# Design review: a nanobody against a MarR family regulator

## The starting design and its target

The starting design was a 117-residue nanobody (VHH) that had no well-defined position on its target, a MarR family winged helix-turn-helix transcriptional regulator from Bacillota. All structures here were computed, and every verdict on binding is a prediction from the modelled interface, not a measurement.

Target sequence: MHDSGFLIKLVDEAIERQVNNALRQRNLTLVQVWVLRSLNRKEDKTCSFKELEKILNVAQSTCAGIINRLAEKKFVECFTNPHDKRVKLARLTSTGENYVQDVEQEIIDFNDRLYAGISDEELKIFFSVLKKMYENME

Starting nanobody sequence: QLQLVESGGGLVQAGGSLRLSCTASGSNYPMGWFRQGPGKEREFVAYITGIDGVTYYADSVKGRFTISRDNAKNTLYLQMNSLKSEDTAVYYCAAEYWTPDGRTDVWGKGTRVTVSS

The two are predicted to dock like this:
């Protein structure tokens, strides 16, 4: 019987390969997709740079680099809050929205494949167990 | 180097209309209008994003002022209707663009608008 740590590693590696392959075809990274999805959830499609730093839990310079790369692709645009010049804003563009919609569908399709043959009840138990294992190793 | 040139300012009676223009040497930057009245600090008036053309307005001008852009002419406009004496100010065109080091501001020299009763 294989230990659970080895099986978790195999599943993680398989997930990473499929996700990385899909993102490579779109010339995006996971963190870039996370930024785009975070912006898309906002009613005005806009976050401050500070909000994104908190969401991503990264340093200011790292966050700015991610946003700048997305701006180069025209998926976001950056500007100063007109009402408060001290606040930097990033807004999801219509081009970026289209890409998020494509990515969201791929995530749905991926999850459907990943969880195929697994009931909702089994998934609830699985998630609960994984969370407890993570907490035990903190 | 991005350069901004405002025009269209002048003297107008209260209730009147005036259209300001700002010619830019480039396009696709977020741009806007700011104003500075006598003895007051510079304040935000209107703003338009570079890619999708999303507009923002100060509460004091909503419904009276309209910002727009003609990308073919690289020109930003501010249509000012129902002008009031408190709209008297020097109006500045501004643009910003983002670099890896942060944003860079470019400002015009301003155009004077005087609203008389």
């Amino acid at each position: 019987m294989h230990d659970s740590g080895f099986l978790i590693k195999l599943v993680d590696e398989a997930i990473e390969r499929q996700v990385n392959n899909a993102l490579r075809q779109r010339n995006l990274t996971l963190v870039q997709v996370w930024v785009l999805r975070s912006l898309n959830r906002k009613e005005d499609k806009t976050c401050s740079f500070k909000e994104l730093e908190k969401i991503l839990n990264v340093a200011q310079s790292t966050c700015a680099g991610i946003i700048n790369r997305l701006a180069e692709k025209k998926f976001v645009e950056c500007f100063t809050n007109p009402h408060d010049k001290r606040v930097k804003l990033a807004r999801l563009t219509s081009t970026g929205e289209n890409y998020v919609q494509d990515v969201e569908q791929e995530i749905i399709d991926f999850n459907d494949r990943l969880y195929a043959g697994i009931s909702d009840e089994e998934l609830k138990i699985f998630f609960s167990v994984l969370k407890k294992m993570y907490e035990n190793m903190e | 180097q991005l350069q901004l040139v405002e025009s269209g300012g002048g003297l107008v009676q209260a209730g009147g209309s005036l259209r300001l223009s700002c010619t830019a040497s480039g396009s696709n930057y977020p741009m806007g209008w700011f104003r500075q009245g006598p003895g007051k600090e510079r304040e935000f008036v209107a703003y338009i994003t570079g890619i999708d053309g999303v507009t923002y307005y100060a509460d004091s001008v909503k419904g009276r002022f309209t910002i727009s852009r003609d990308n073919a002419k690289n020109t930003l406009y501010l249509q000012m209707n129902s002008l009031k004496s408190e709209d008297t100010a020097v109006y500045y065109c501004a643009a910003e663009y983002w670099t890896p080091d942060g944003r860079t501001d470019v400002w015009g020299k301003g155009t004077r608008v005087t609203v008389s009763s």

Residues are numbered sequentially along each chain, not by an antibody scheme. Each mutant was made from the working design, meaning the best design up to that point, and compared with it.

## The base of CDR3 and the CDR2 region

E96Q, at the base of the binder's CDR3, weakened predicted binding. The mutation kept the side chain's size but removed its negative charge. That charge may have been useful, although neither design sat on the target reliably enough to show a partner for it.

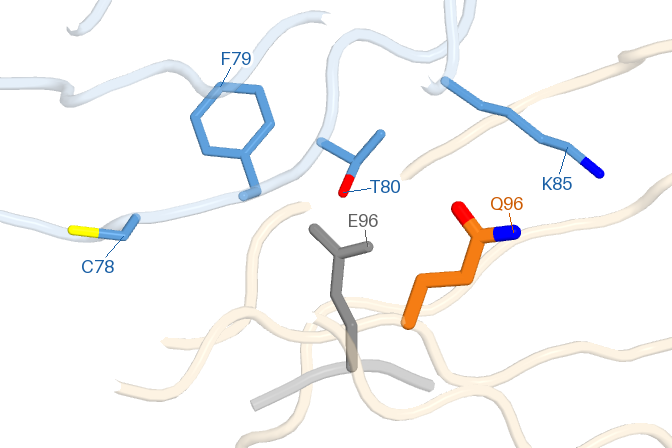
E96Q near target C78, F79, T80 and K85, with the old side chain in gray, the new one in orange and target residues in blue, as in the other close-ups. Dashes in these pictures mark polar contacts in a single prediction; the text counts only contacts that most of the models share.

With I51F, in the binder's CDR2, the modelled interface deteriorated. A branched aliphatic side chain gave way to a larger, flat aromatic ring. The placement was uncertain before and after, so contacts could not explain the result.

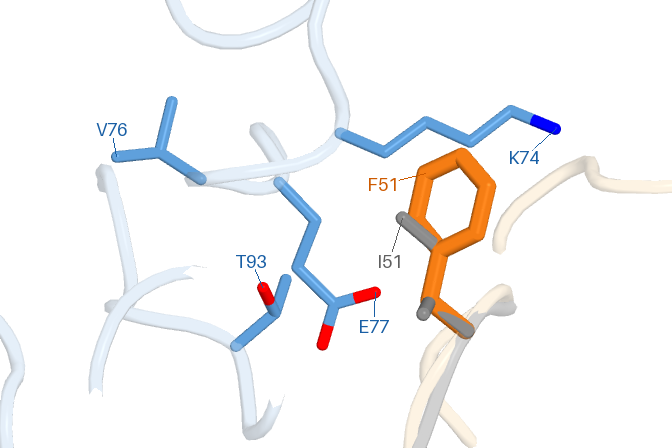
I51F, shown with target K74, V76, E77 and T93.

I51A trimmed the same binder side chain to a methyl group, and predicted binding was again weaker. This mutant did not settle on the target either. Taken with the phenylalanine result, it tentatively suggested a preference for a side chain of intermediate size.

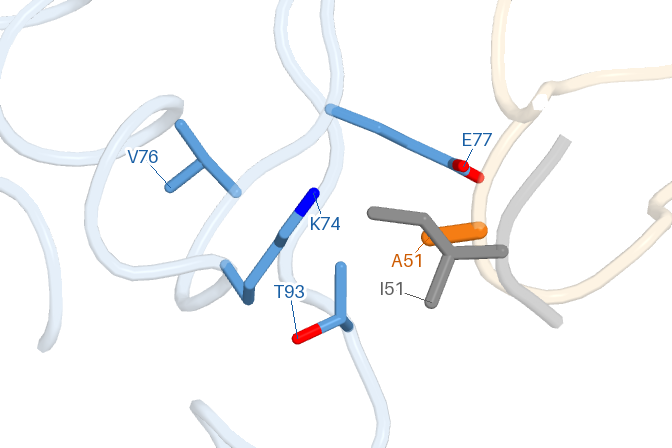
I51A beside target K74, V76, E77 and T93.

T49Y, near the start of the binder's CDR2, made the modelled interface worse. Tyrosine retained a hydroxyl but carried it much farther from the backbone, on a bulky ring. With both placements in doubt, no particular clash or lost bond could be blamed.

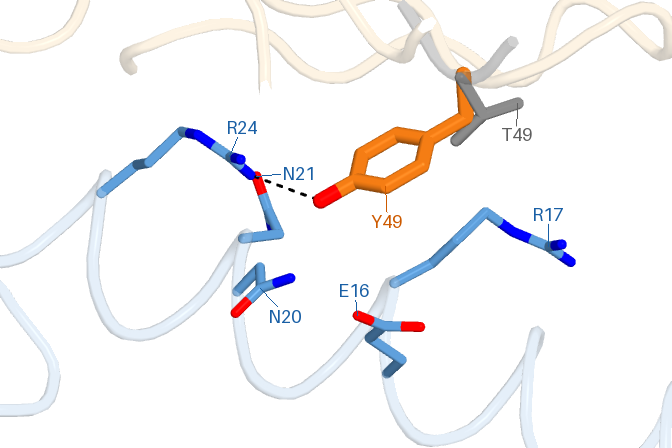
T49Y with target E16, R17, N20, N21 and R24, the old binder superimposed on the new pose.

Y47N, in the binder strand leading into CDR2, gave weaker predicted binding. A small amide offered less surface for packing than the aromatic ring had, which may have mattered, but the nanobody's position remained unresolved.

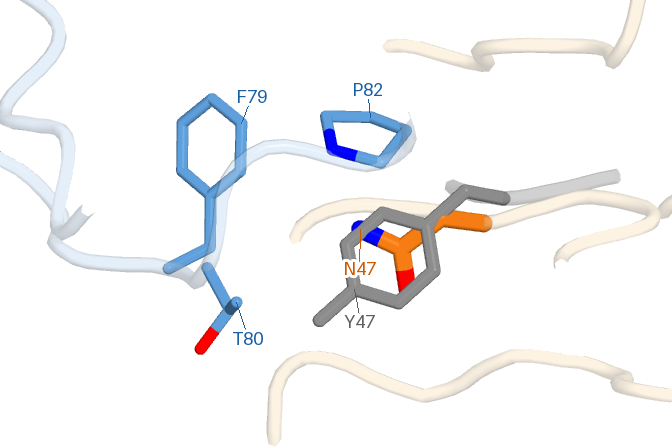
Y47N alongside target F79, T80 and P82.

On the binder strand leaving CDR2, Y56K caused the modelled interface to deteriorate. It exchanged an aromatic ring for a flexible, positively charged chain, and there were no dependable contacts to interpret. The starting sequence remained the working design.

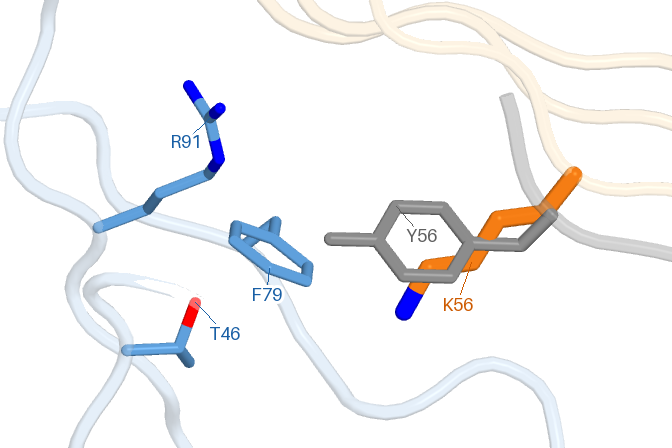
Y56K near target T46, F79 and R91.

## The middle of CDR3

P100G, midway along the binder's CDR3, strengthened predicted binding. The nanobody now took up a defined position, in which G100 only grazed N68 on a target helix. So light a contact seemed unlikely to account for the gain. Proline restricts the backbone, whereas glycine allows many conformations, so the mutation more plausibly let the loop adopt a shape that suited the target. P100G was carried forward.

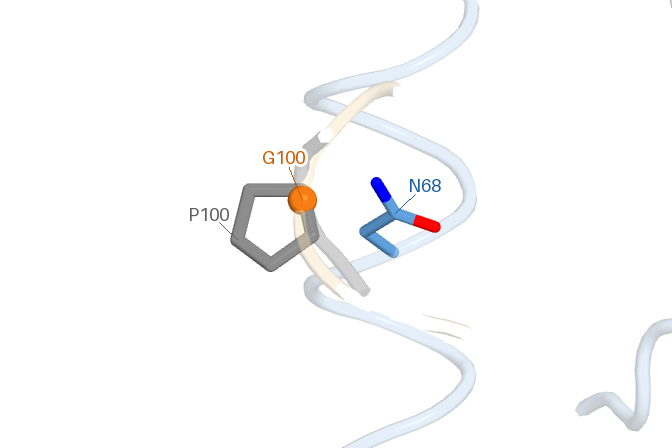
P100G, shown with target N68.

## The strand leading into CDR2

Y47N was tried again, now with P100G present, and predicted binding was weaker. In the working design, binder Y47 rested against target F79, on a strand, and P82, in the loop that followed it. With asparagine, the nanobody lost its defined position. Phenylalanine and proline rings make good packing partners for tyrosine, and a short polar side chain probably could not cover them. That reading also fitted the earlier Y47N result.

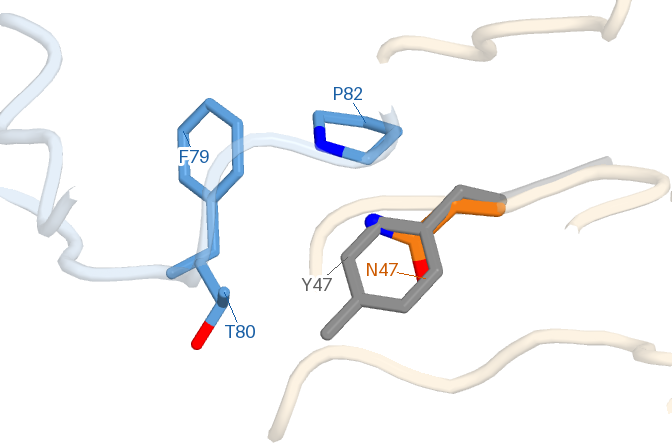
Y47N in the P100G background, with target F79, T80 and P82.

The modelled interface deteriorated sharply with T49N. Binder T49 had hydrogen-bonded to target E77 while lying against both E77 and F79, and the mutant could no longer be placed with confidence. Asparagine can also form hydrogen bonds, but it has a different reach and lacks threonine's methyl group. Since tyrosine had also fared worse, this position appeared to need a compact side chain that combined a polar group with some nonpolar surface. Threonine stayed.

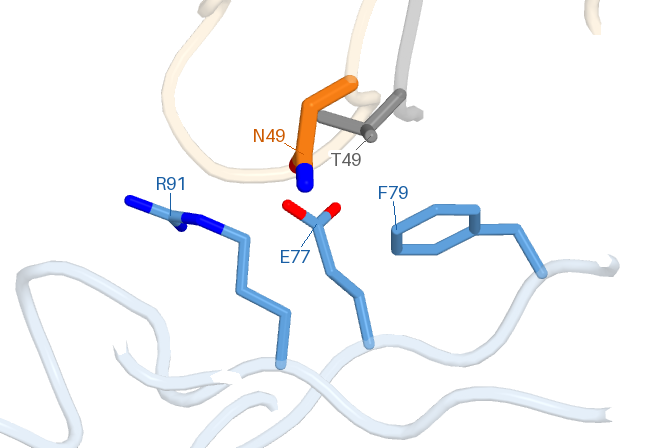
T49N with target E77, F79 and R91, the mutant superimposed on the earlier design's pose.

## The flanks of CDR3

R103V, on the returning side of the binder's CDR3, made predicted binding much stronger. The arginine had held its positive charge close to target K85, which was also positive. Valine made only glancing contact with target T80 and K88, while nearby binder D101 gained a backbone hydrogen bond to K88. The benefit probably came from relieving charge repulsion and letting the loop settle, more than from any packing by valine itself. The working design became P100G+R103V.

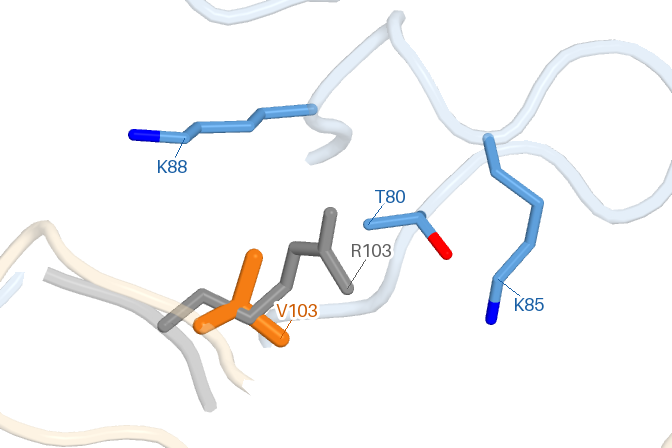
R103V among target T80, K85 and K88.

With Y97E, on the other flank of the binder's CDR3, the modelled interface improved. Neither tyrosine nor glutamate kept up a contact with the target, and a backbone hydrogen bond from binder G100 to target N68, present in the working design, disappeared. The contacts therefore did not explain the gain. An effect on loop shape was possible, as was a longer-range attraction to the target's lysines, but neither was demonstrated. The working design became Y97E+P100G+R103V.

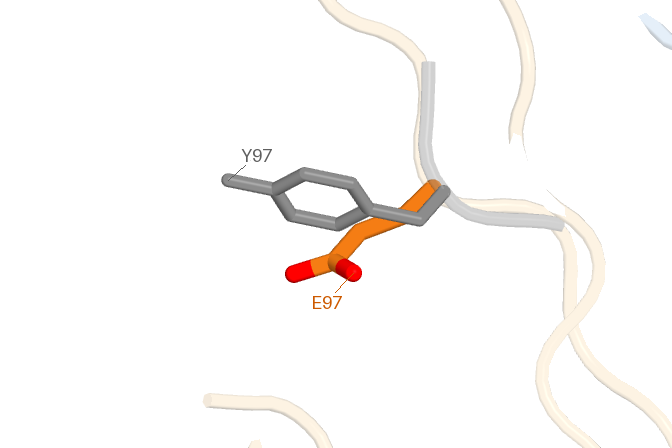
Y97E, with no target residue near enough to be drawn.

## CDR2 and CDR3 along the target strand

I51P, in the binder's CDR2, left predicted binding far weaker. Isoleucine had nestled against target K74, E77 and T93, and its backbone had hydrogen-bonded to E77. Proline kept only a faint contact with E77. The effect spread to its neighbors: binder G50 and D52 lost their backbone hydrogen bonds to E77, and T49 no longer packed against that residue.

Proline has no backbone NH to donate, and it constrains the turn around it. It probably disrupted the arrangement by which CDR2 cradled the target's glutamate, in addition to giving up the packing of isoleucine. The mutation was not kept.

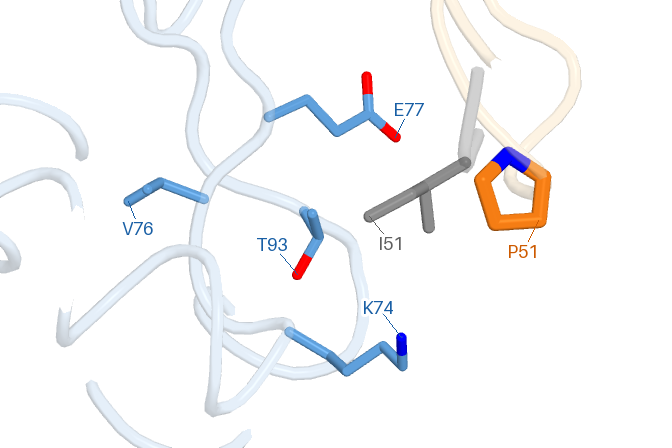
I51P, shown with target K74, V76, E77 and T93.

At the base of the binder's CDR3, E96L brought a large deterioration in the modelled interface. Glutamate had lain against target F79 and T80, hydrogen-bonded to both the backbone and the side chain of T80, and formed a salt bridge with K85. With leucine, the nanobody had no reliable placement.

Leucine could offer nonpolar surface but none of those polar interactions. Glutamine, which can hydrogen-bond, had also been unfavorable in the starting design, so the negative charge itself appeared to matter. E96 was retained.

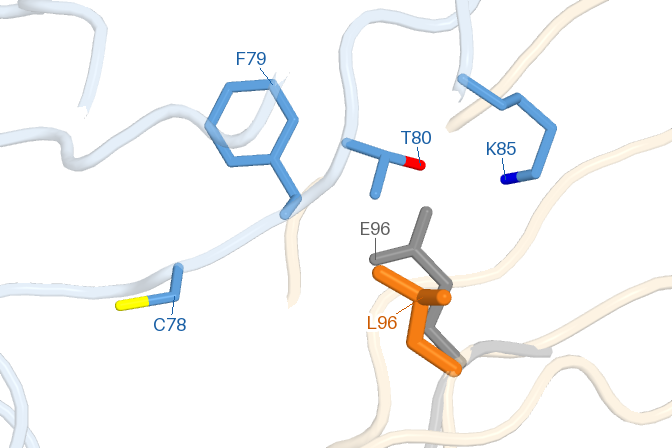
E96L with target C78, F79, T80 and K85, the mutant overlaid on the earlier design's pose.

I51L left predicted binding essentially unchanged. Like isoleucine, the binder's new leucine sat against target K74, E77 and T93 and kept the backbone hydrogen bond to E77. Across all the variants here, a medium-sized aliphatic residue with a free backbone NH seemed to suit best, with its branching of little consequence. The evidence on size was less secure, because alanine and phenylalanine had been tested before the nanobody had a defined position. The working design kept isoleucine.

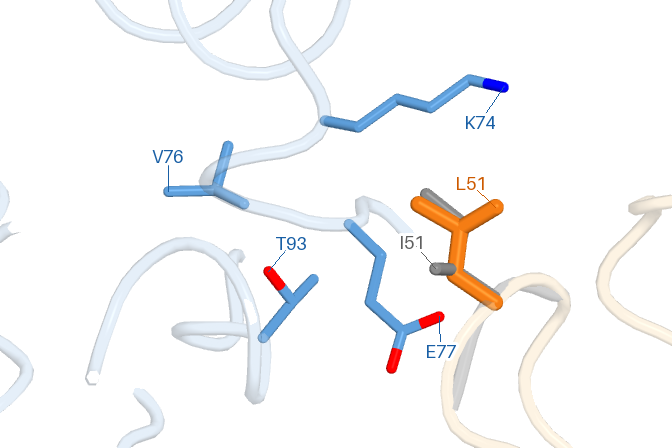
I51L next to target K74, V76, E77 and T93.

G50K, at the neighboring CDR2 position, neither improved nor worsened the modelled interface appreciably. Both glycine and lysine made a backbone hydrogen bond to target E77, and the lysine formed no salt bridge despite its opposite charge. This binder position seemed to contribute through its main chain and to have room for a long side chain. The mutation was not carried forward.

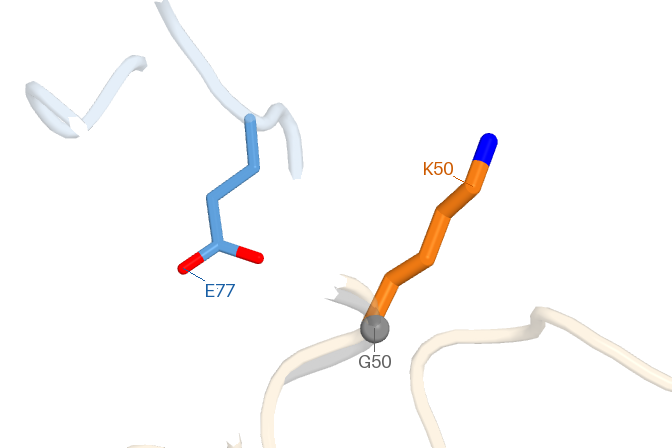
G50K, shown with target E77.

## The CDR1 edge

With N28D, in the binder's CDR1, predicted binding stayed about the same. Asparagine had only brushed target K74, whereas aspartate formed a salt bridge with it. A charge pair with a flexible lysine on a loop may gain little over the interactions both groups already make with water, which could explain why the new contact brought no clear benefit. The working design kept N28.

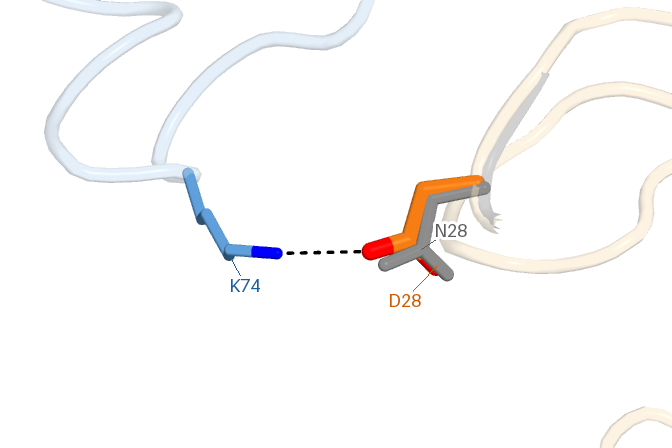
N28D beside target K74.

## The assembled interface

The best design overall was Y97E+P100G+R103V. Its predicted binding was far stronger than that of the starting design, although confidence in the modelled interface was only moderate. All of the retained mutations lay in CDR3, and none of the new residues became a major contact. They seemed instead to help the existing binding surface engage the target.

Final nanobody sequence: QLQLVESGGGLVQAGGSLRLSCTASGSNYPMGWFRQGPGKEREFVAYITGIDGVTYYADSVKGRFTISRDNAKNTLYLQMNSLKSEDTAVYYCAAEEWTGDGVTDVWGKGTRVTVSS

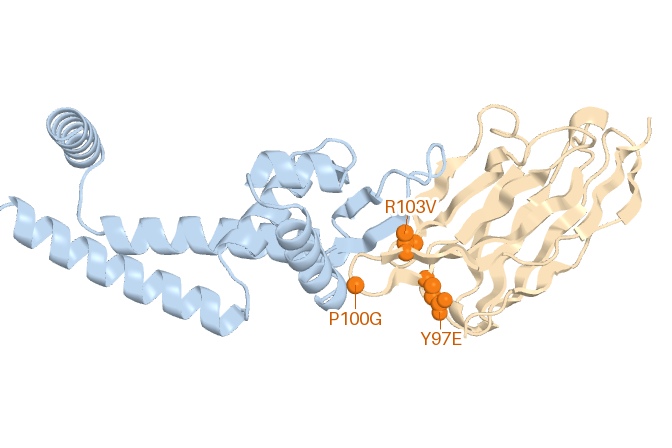
The whole final complex, with the target in pale blue, the binder in pale orange and the side chains that differ from the start as orange spheres.

## What this target wants from a binder

The predictions favored a binder that covered the target strand from E77 to T80 and the loop after it, with ring-shaped side chains over the nonpolar patch at F79 and P82. Binder P30, Y56 and W98 lay against F79, while F44, Y47 and Y56 met P82. W98 also reached target F49, C78 and K88. Of these binder residues, only Y47 and Y56 were mutated, and tyrosine was preferred at both.

Around target E77, the predictions favored a compact threonine at binder position 49, a CDR2 backbone able to hydrogen-bond from positions 50 to 52, and isoleucine or leucine at 51. Binder D52 added a salt bridge to target R91 and hydrogen bonds to S94, though its importance went untested.

Near target T80 and K85, the favored pattern was glutamate at binder position 96 and an uncharged valine at 103, with binder D105 also pairing with K85. Glycine at binder position 100 and glutamate at 97 were preferred, probably for indirect reasons.

The predictions argued against proline at binder positions 51 or 100, a positive charge facing target K85, a neutral residue at binder position 96, and asparagine at 47 or 49. Adding a charge at binder position 28 or 50 was tolerated but brought no clear gain in predicted binding.